# Side Chains at the Interface with a DUF6497 Family Protein

The target is a DUF6497 family protein from *Roseivivax marinus*.

Target sequence: MAHADTHGPTIVKLADPGAIDVPSGQNVTLHEVLSEPDGLYRARFVAPDLDVGAGDLDVLTDDAEALCVEVVLPLLDAAALDAARVVVSLSAEPVPFGVAAPEVAQTFESFRIGDEACIWEAF

Starting binder: SIIELSPEIKKRIFEKVQKIAKKLGIKAVRFNLLVFDEGYLDVQIGVKNEKGNIKSLEGREPYDKELLEKKILEAFEELIFPLKIVLEKEQ

Predicted complex (target, then binder):
């Protein structure tokens, strides 16, 4: 219960989601979930076959939305954690938050959490 | 807590980020921004070259409240430059 004023993300231990299906059909595993203040969670997925250069970011956005709705929200709910926002990352390799890895294929999508929904927030 | 930016400020930032990318011969195709009143901001950007190759980065930067917009643009520029270099290698 001790409340610490943490200024960086904290690793959240969640249940194993098992097999993950996404619209693109690519292989995706949950690498880690990080907690930030104000109900922000960063769900960091590894997708070894990630191809961002295919020129169709909408497919990757669909994958990220499915991960948010079907994987992240259920895992957080099972842990009795409430989310206001979820950032979904997909990367071809594990990349620690805060480390610049410009040569690794990566994509990021931010969602505001509504009533059991992930609402895509593009700037 | 997360500071909500007005639509006018968001549009101005979006337009300036696109101008930075265009001067470097690339196009911003995805970007996101979260501003925390605790004094840091998170930026995410994806950029695309003419061949259709896309690279993305995220970053976290401190900011001074009096210089918020300037720090936002600097944070995006700091991500765009390494991505431009990587995209040039993939010609």
């Amino acid at each position: 219960m001790a409340h610490a004023d943490t200024h960086g993300p904290t690793i959240v231990k969640l249940a194993d989601p098992g097999a993950i299906d996404v619209p693109s059909g690519q292989n995706v595993t949950l690498h880690e979930v990080l907690s930030e203040p104000d109900g922000l969670y960063r769900a960091r997925f590894v997708a070894p076959d990630l191809d961002v250069g295919a020129g169709d970011l909408d497919v990757l956005t669909d994958d990220a939305e499915a991960l948010c709705v079907e994987v992240v929200l259920p895992l957080l709910d099972a842990a009795a954690l409430d989310a206001a926002r979820v950032v979904v990352s997909l990367s071809a390799e594990p990349v620690p938050f805060g480390v610049a890895a410009p040569e690794v294929a990566q994509t990021f999508e931010s969602f505001r959490i509504g009533d059991e929904a992930c609402i895509w927030e593009a700037f | 807590s997360i500071i909500e930016l007005s639509p006018e400020i968001k549009k101005r930032i979006f337009e300036k980020v696109q101008k930075i990318a265009k001067k470097l011969g690339i196009k911003a195709v995805r970007f996101n921004l979260l501003v925390f009143d605790e004094g840091y901001l998170d930026v995410q950007i994806g950029v695309k070259n003419e061949k259709g190759n896309i690279k993305s980065l995220e970053g976290r930067e401190p900011y001074d409240k009096e210089l918020l917009e300037k720090k936002i643009l600097e944070a995006f520029e700091e991500l765009i430059f390494p991505l431009k270099i990587v995209l040039e290698k993939e010609q």

Every statement here about structure or binding comes from computational prediction, and none has been measured.

## The Three Strands of the Binder

Trial 1 makes four swaps together: V29A and F31M in strand 1, K48E in strand 2 and E58F in strand 3. In the parent sequence, V29 lies against the target's L57 and F31 against its F123, while K48 has only a marginal contact with G55. E58 forms a salt bridge with the target's R44 and also rests on F97 and F108. Bearing the four swaps, the binder is predicted to bind the target far less strongly, so the parent sequence stands. The model settles on no dependable placement for the variant, which leaves no new contacts to read. One plausible contributor is the loss of E58's negative charge opposite R44, though the trial cannot separate the four swaps.

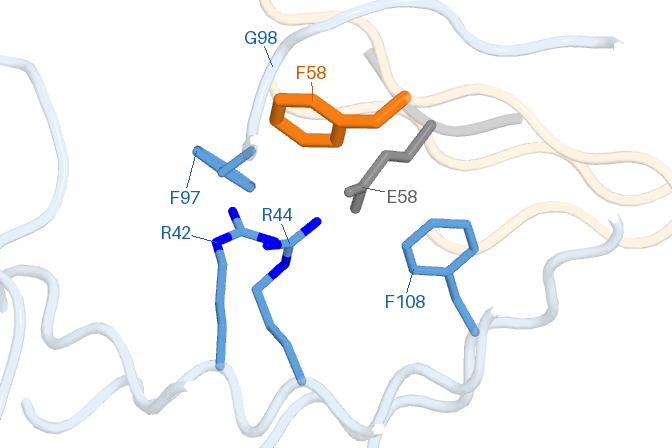
E58F near the target's R42, R44, F97, G98 and F108, with the old side chain gray, the new one orange and the target's residues blue. Throughout, dashed lines are the polar contacts of just the one model drawn; some don't hold up in repeat predictions, and the text doesn't count them.

Trial 2 is a single swap in strand 3, S56P. The serine side chain hydrogen-bonds to the backbone of the target's Q106 and touches F108. Status of S56P: predicted affinity is greatly diminished versus the parent sequence, and the swap is dropped. No reliable pose emerges. Proline has no hydroxyl to replace serine's and fits poorly within a strand, which probably accounts for the result.

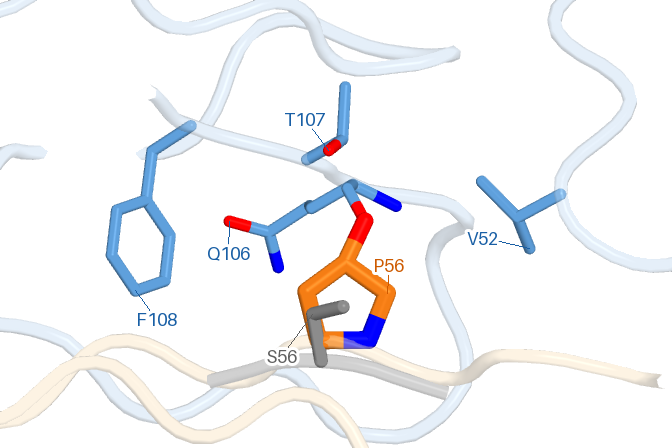
S56P near the target's V52, Q106, T107 and F108.

Trial 3 combines F14K in helix 1, F31Q in strand 1, Q44W in strand 2 and L57A in strand 3. Before the change, F14 only grazes the target's F123 and F31 packs against it; Q44 touches F108, and L57 covers A100, A101 and P102. Relative to the parent sequence, the combination is predicted to make a much poorer binder of the target, and it is not kept. K14 and Q31 still reach F123, and W44 spreads over T107 and F108, but A57 has no lasting contact. Elsewhere, L34 loses the target's L40, E58 loses F97, and E4 comes close to the like-charged E121. The small alanine probably leaves the A100 to P102 stretch uncovered, but the four swaps cannot be told apart.

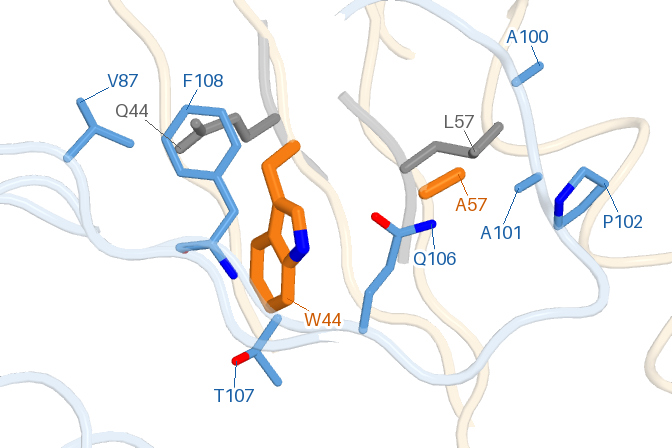
Q44W and L57A near the target's V87, A100, A101, P102, Q106, T107 and F108.

Trial 4 returns to position 44 in strand 2 with Q44N alone, again replacing the glutamine that rests on F108. Bearing the Q44N substitution, the binder is predicted to bind the target more strongly. Asparagine is carried forward, and this sequence becomes the parent. N44 keeps the contact with F108. Nearby in strand 1, R30 gains a salt bridge with the target's D58, and N32 gains contact with F123 and a hydrogen bond to the backbone of E121. The shorter amide may simply sit more comfortably against F108, though the contacts do not show why strand 1 should gain.

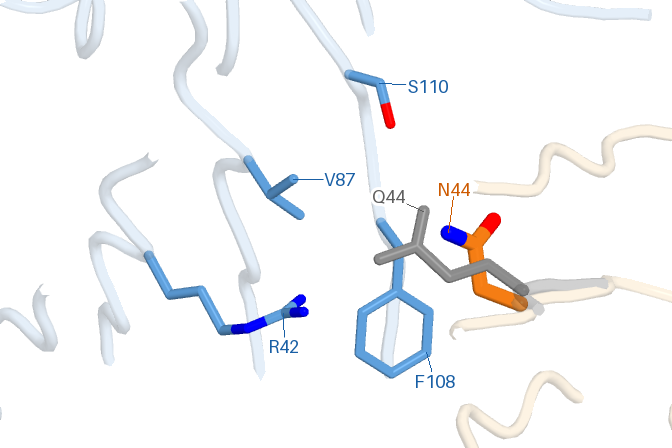
Q44N near the target's R42, V87, F108 and S110.

## Helix 2 and Strand 3 Beside P102

Trial 5 is P82L, in helix 2, where the proline lies against the target's P102. Status of P82L: predicted affinity is retained from the parent sequence, which stays in place. L82 makes no lasting contact of its own, and N32 loses F123, while R60 gains a hydrogen bond to the backbone of the target's H7. The proline's contact with P102 is probably a minor one.

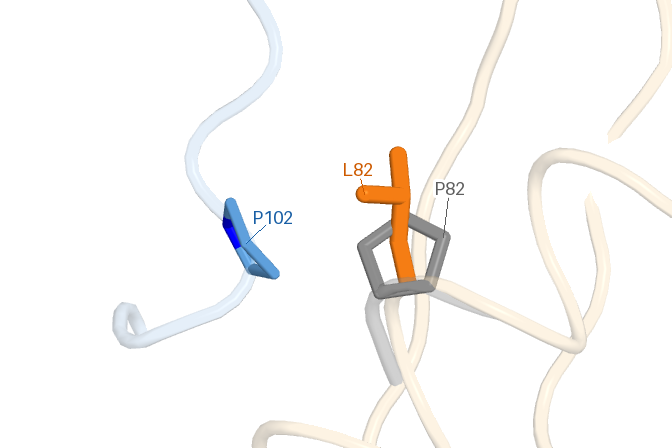
P82L near the target's P102.

Trial 6 is L57Q, in strand 3, at the leucine that covers the target's A100, A101 and P102. Relative to the parent sequence, L57Q is predicted to make an equivalent binder of the target, and the leucine stays. Q57 touches P102 alone, and N32 again loses F123, but the backbone of S56 gains a hydrogen bond to Q106. The lost nonpolar contact may be offset by that bond.

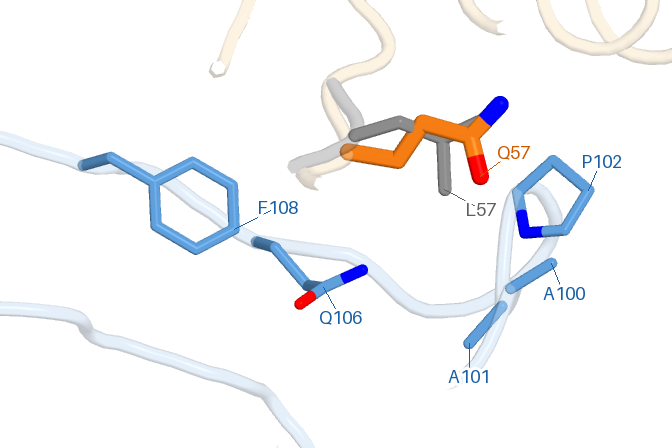
L57Q near the target's A100, A101, P102, Q106 and F108.

Trial 7 tests the same leucine with L57T. Bearing the L57T substitution, the binder is predicted to bind the target more strongly, so threonine joins N44 in the new parent sequence. T57 gives up the leucine's nonpolar contacts and instead hydrogen-bonds to the backbone of A101. E58 gains a hydrogen bond to the backbone of G98, I2 reaches D38 and F36 reaches P37. In exchange, N32 loses F123, I54 loses G53, and K55 loses its hydrogen bond to the backbone of E103. A small side chain with a hydroxyl probably suits this exposed stretch of target backbone.

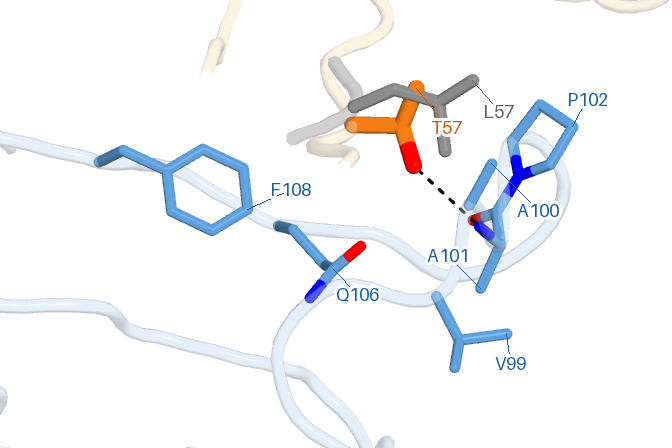
L57T near the target's V99, A100, A101, P102, Q106 and F108.

Trial 8 brings together F36Y in strand 1, I54W and T57V in strand 3, and L83F in helix 2. F36 rests on the target's E36, P37 and L40; I54 on V52, G55 and L57; and L83 on P102. T57 holds its hydrogen bond to the backbone of A101. Status of the four joined swaps: predicted affinity is greatly diminished versus the parent sequence, which is retained. The variant has no trustworthy pose. Valine cannot replace threonine's side-chain hydrogen bond, and tryptophan is much bulkier than isoleucine; either could contribute, but the trial isolates neither.

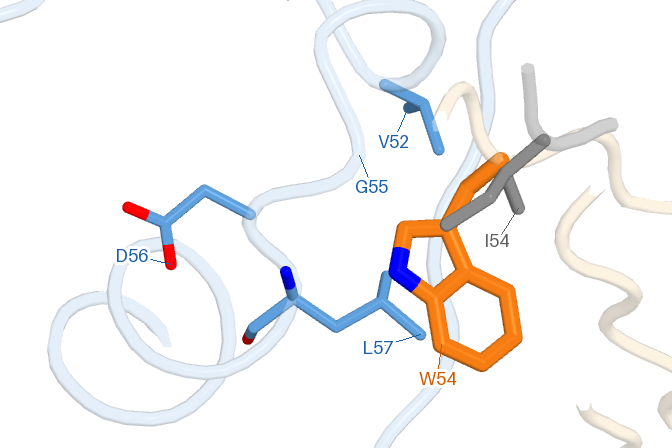
I54W near the target's V52, G55, D56 and L57, with the variant laid onto the earlier design's pose.

## Strand 1 and Helix 1, from L57 to F123

Trial 9 is F31M, in strand 1. The phenylalanine packs against the target's F123, and the two residues also share a backbone-to-backbone hydrogen bond. Relative to the parent sequence, F31M is predicted to make a far poorer binder of the target, and phenylalanine remains. The model offers no dependable placement. Methionine is nonpolar but not aromatic, so the loss of a ring facing F123 is the likely cause.

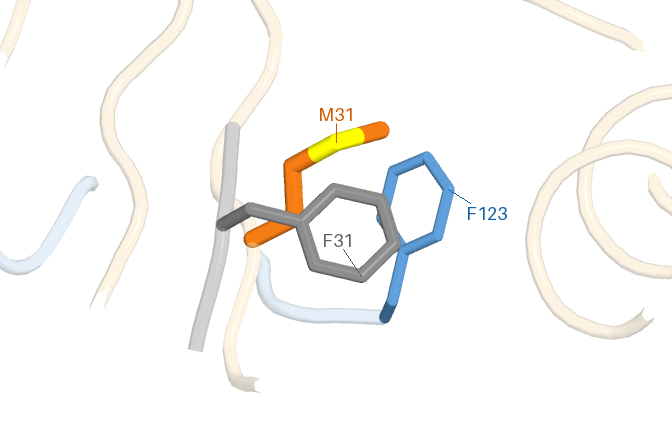
F31M near the target's F123.

Trial 10 joins I13L in helix 1, V29R and L34F in strand 1, and P82A in helix 2. Their old contacts are with the target's F123, L57, L40 and P102, respectively. Bearing these four swaps, the binder is predicted to bind the target with unchanged strength, and none is carried forward. L13, R29 and A82 keep the contacts of the residues they replace, while F34 extends from L40 to R85 and V87. Against that, I2 loses R85, E4 loses its salt bridge with R112, and I54 loses V52. The larger ring at position 34 probably gains contact at its neighbors' expense.

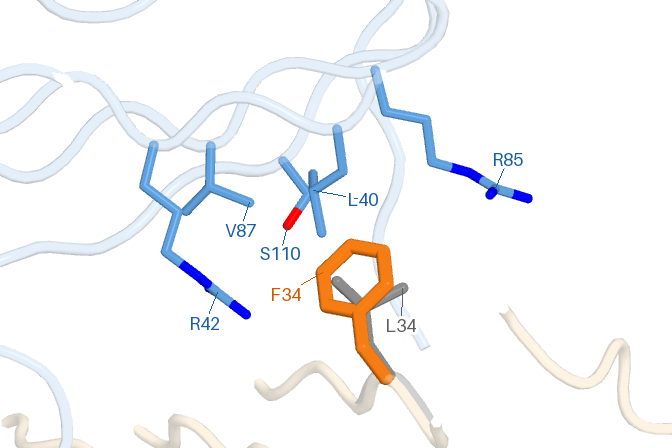
L34F near the target's L40, R42, R85, V87 and S110.

Trial 11 is R30Q, in strand 1. The arginine forms salt bridges with the target's D58 and E109 and lies against L57 and W120. Status of R30Q: predicted affinity is retained from the parent sequence, and arginine stays. Q30 keeps L57 and hydrogen-bonds to E109, and R60 gains a hydrogen bond to the backbone of H7, while F31 loses its backbone bond with F123. The remaining polar link to E109 may make up for much of the lost charge pairing.

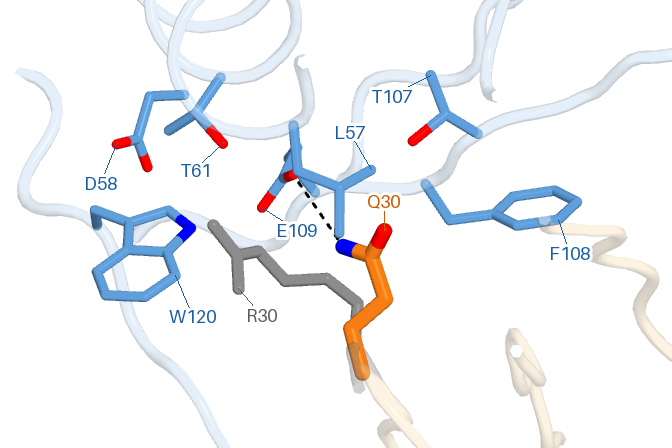
R30Q near the target's L57, D58, T61, T107, F108, E109 and W120.

Trial 12 is F14I, in helix 1, where the phenylalanine packs against the target's F123. Relative to the parent sequence, F14I is predicted to make an equivalent binder of the target, and the swap is not adopted. I14 still covers F123, although F31 loses its backbone bond there and N32 loses hydrogen bonds to S110 and to the backbone of E121. Nonpolar bulk seems to be enough at this position, with or without a ring.

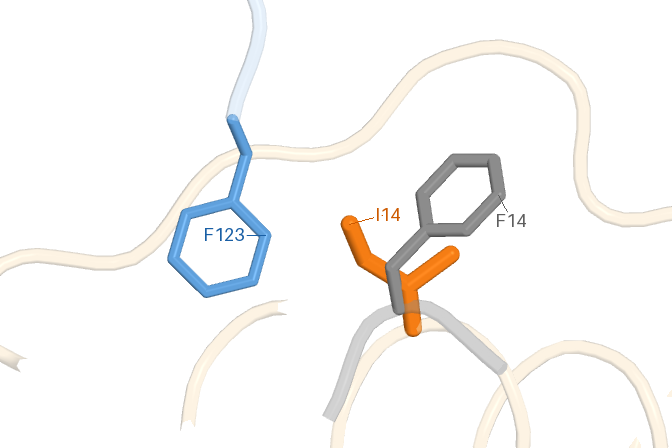
F14I near the target's F123.

## Position 36 and the Target's V52 to G55 Loop

Trial 13 is F36M, in strand 1, at the phenylalanine that touches the target's E36, P37 and L40. Bearing the F36M substitution, the binder is predicted to bind the target with unchanged strength, and the parent sequence is kept. M36 holds E36 and L40 but not P37. In the nearby loop, the backbone hydrogen bond to D38 passes from I2 to S1. Methionine is long and nonpolar, which probably lets it stand in for the ring.

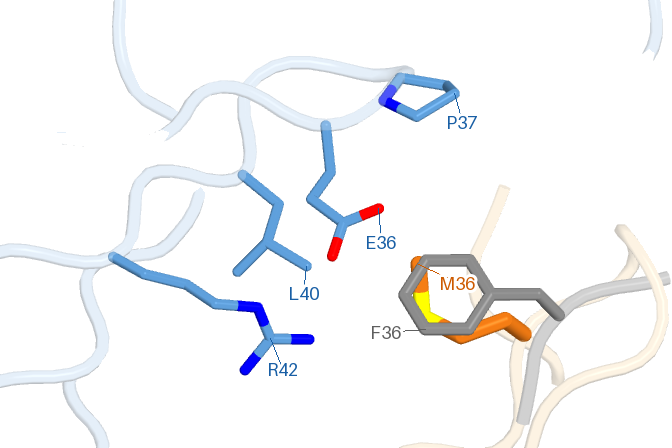
F36M near the target's E36, P37, L40 and R42.

Trial 14 combines I13V in helix 1, G46M in strand 2, I54R in strand 3 and P82L in helix 2. I13 packs against the target's F123, G46 has no lasting contact, I54 touches V52, G55 and L57, and P82 meets P102. Status of the four joined swaps: predicted affinity is improved over the parent sequence. All four are carried forward alongside N44 and T57. V13 and L82 keep the contacts with F123 and P102, and M46 now reaches L57. R54 hydrogen-bonds to the backbone of V52 and G55 while resting on V52, G53 and L57. V29 and R30 lose L57, and R30 also loses its salt bridge with D58. The new polar contacts from R54 are a likely source of the gain, but the trial does not isolate them.

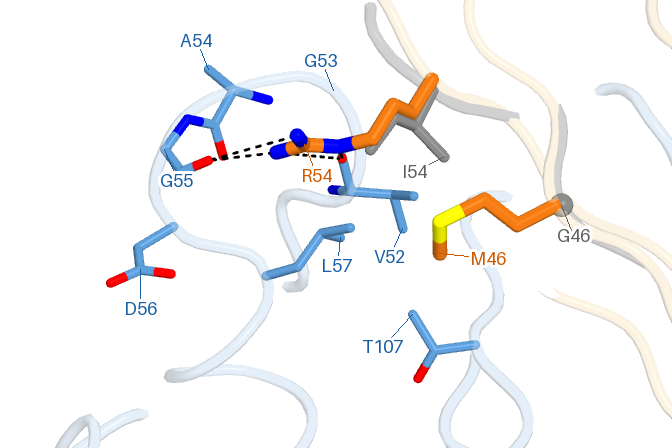
I54R and G46M near the target's V52, G53, A54, G55, D56, L57 and T107.

Trial 15 is F36Y, in strand 1, tested alone at the residue that packs on the target's E36, P37 and L40. Relative to the parent sequence, F36Y is predicted to make an equivalent binder of the target, and phenylalanine stays. Y36 keeps E36 and P37, loses L40 and gains a hydrogen bond to R42. The new polar contact probably balances the lost nonpolar one.

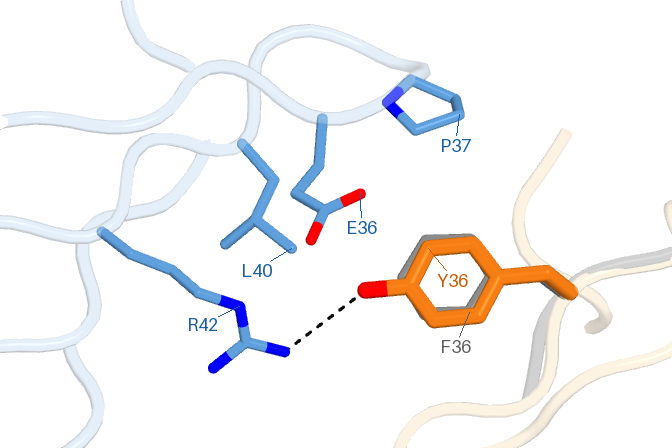
F36Y near the target's E36, P37, L40 and R42.

Trial 16 joins F14Y in helix 1, L34I and F36L in strand 1, and M46L in strand 2. The old residues touch the target's F123 (F14), L40 (L34), E36, P37 and L40 (F36), and L57 (M46). Bearing these swaps, the binder is predicted to bind the target with unchanged strength, and the parent sequence remains. Y14 and I34 keep their predecessors' contacts, but L36 and L46 have only slight ones. S56 loses both Q106 and F108, while N32 gains a hydrogen bond to the backbone of F123, and R60 reaches G98. These contacts do not clearly explain why the prediction holds steady.

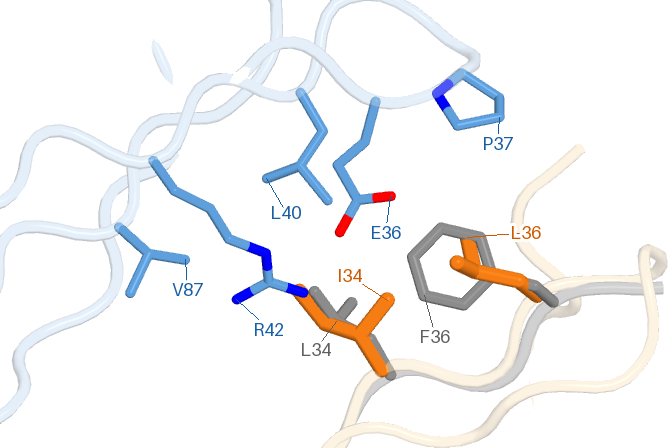
F36L and L34I near the target's E36, P37, L40, R42 and V87.

## The Charged Ground Around E36 and R42

Trial 17 brings together F31V and F36I in strand 1 with D42K and N44R in strand 2. F31 packs on and backbone-bonds with the target's F123, and F36 rests on E36, P37 and L40. D42 forms a salt bridge with R42 despite lying close to the like-charged E36, and N44 touches F108. Status of the four joined swaps: predicted affinity is greatly diminished versus the parent sequence, and all are discarded. No reliable pose is found. D42K puts a positive charge where a negative one had paired with R42, a likely contributor among four that cannot be separated.

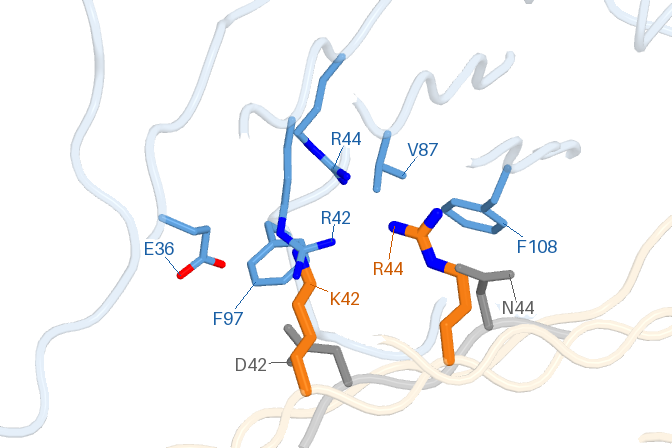
N44R and D42K near the target's E36, R42, R44, V87, F97 and F108, with the variant laid onto the earlier design's pose.

Trial 18 is R60E, in strand 3. The arginine forms a salt bridge with the target's E36, packs on F97 and shares a backbone-to-backbone hydrogen bond with G98, though it also sits near the like-charged R42. Relative to the parent sequence, R60E is predicted to make a far poorer binder of the target, and arginine is kept. The model gives no dependable placement. Reversing the charge would replace attraction to E36 with repulsion, which probably outweighs any relief near R42.

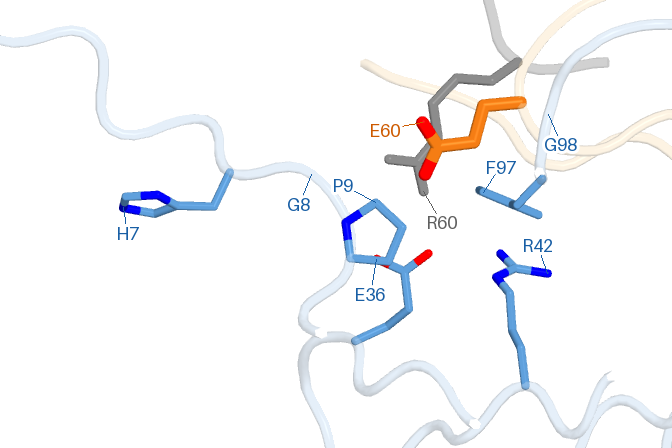
R60E near the target's H7, G8, P9, E36, R42, F97 and G98, with the variant laid onto the earlier design's pose.

Trial 19 is F36I, in strand 1, made alone at the phenylalanine that covers E36, P37 and L40. Bearing the F36I substitution, the binder is predicted to bind the target less strongly, and the parent sequence is unchanged. I36 keeps no lasting contact, and R30 loses its packing on E109, while D42 packs on R42 and R54 gains a hydrogen bond to the backbone of G53. Isoleucine is probably too short to cover the patch that phenylalanine fills.

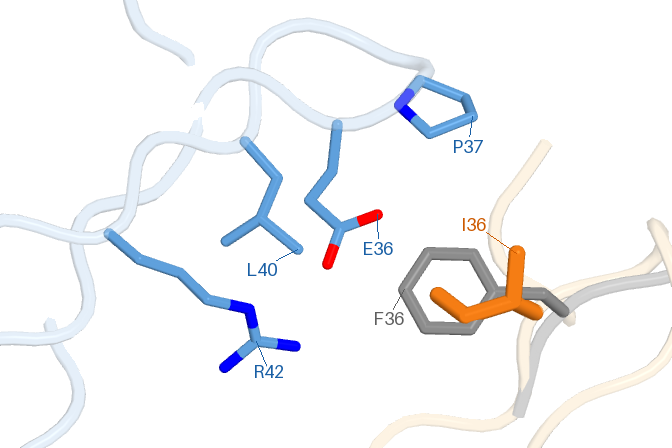
F36I near the target's E36, P37, L40 and R42.

The best design is therefore the one from trial 14, which differs from the start by I13V, Q44N, G46M, I54R, L57T and P82L. It is predicted to bind far better than the starting binder.

Final sequence: SIIELSPEIKKRVFEKVQKIAKKLGIKAVRFNLLVFDEGYLDVNIMVKNEKGNRKSTEGREPYDKELLEKKILEAFEELIFLLKIVLEKEQ

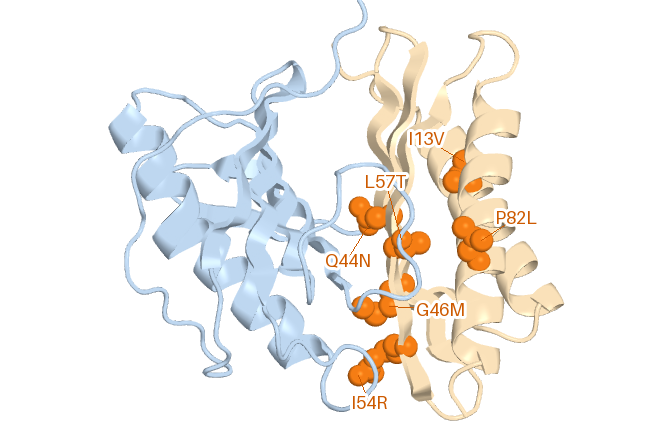
The whole final complex, with the target in pale blue, the binder in pale orange and the side chains that differ from the start shown as orange spheres.

## What This Target Wants from a Binder

The predictions favor an aromatic anchor against the target's F123. F31 in strand 1 fills that role: methionine alone is predicted to be much worse, and glutamine and valine appear only in combinations that fare badly. Helix 1 supports the anchor with less exacting demands. Isoleucine, leucine and valine all keep contact from position 13, as do phenylalanine, isoleucine and tyrosine from position 14.

Strand 3 carries much of the polar interface. The predictions favor S56 bonded to the backbone of Q106, and a small hydroxyl side chain at position 57 to meet the backbone of A101. They also favor a positive charge at position 60 opposite E36; proline at 56 and glutamate at 60 are best avoided. E58 and D42 pair with R44 and R42, and keeping both negative charges is sensible, although the swaps that removed them were never tested alone.

At position 44, a compact asparagine against F108 is favored over glutamine. Tryptophan and arginine occur there only in combinations that fail, so the case against them is weaker. Position 36 calls for a side chain that covers E36 and its neighbors: phenylalanine, tyrosine and methionine serve about equally, while isoleucine is predicted to be worse. Leucine is tolerated in a combination despite its slight contact, so contact alone is not a complete guide.

Arginine at position 54 and methionine at position 46 suit the region from V52 to L57, but they arrived together and their separate value is unknown. Beside P102, helix 2 offers nonpolar side chains, and position 82 is forgiving, since leucine alone changes little. Position 30 also has some latitude, as glutamine can replace arginine without a predicted loss.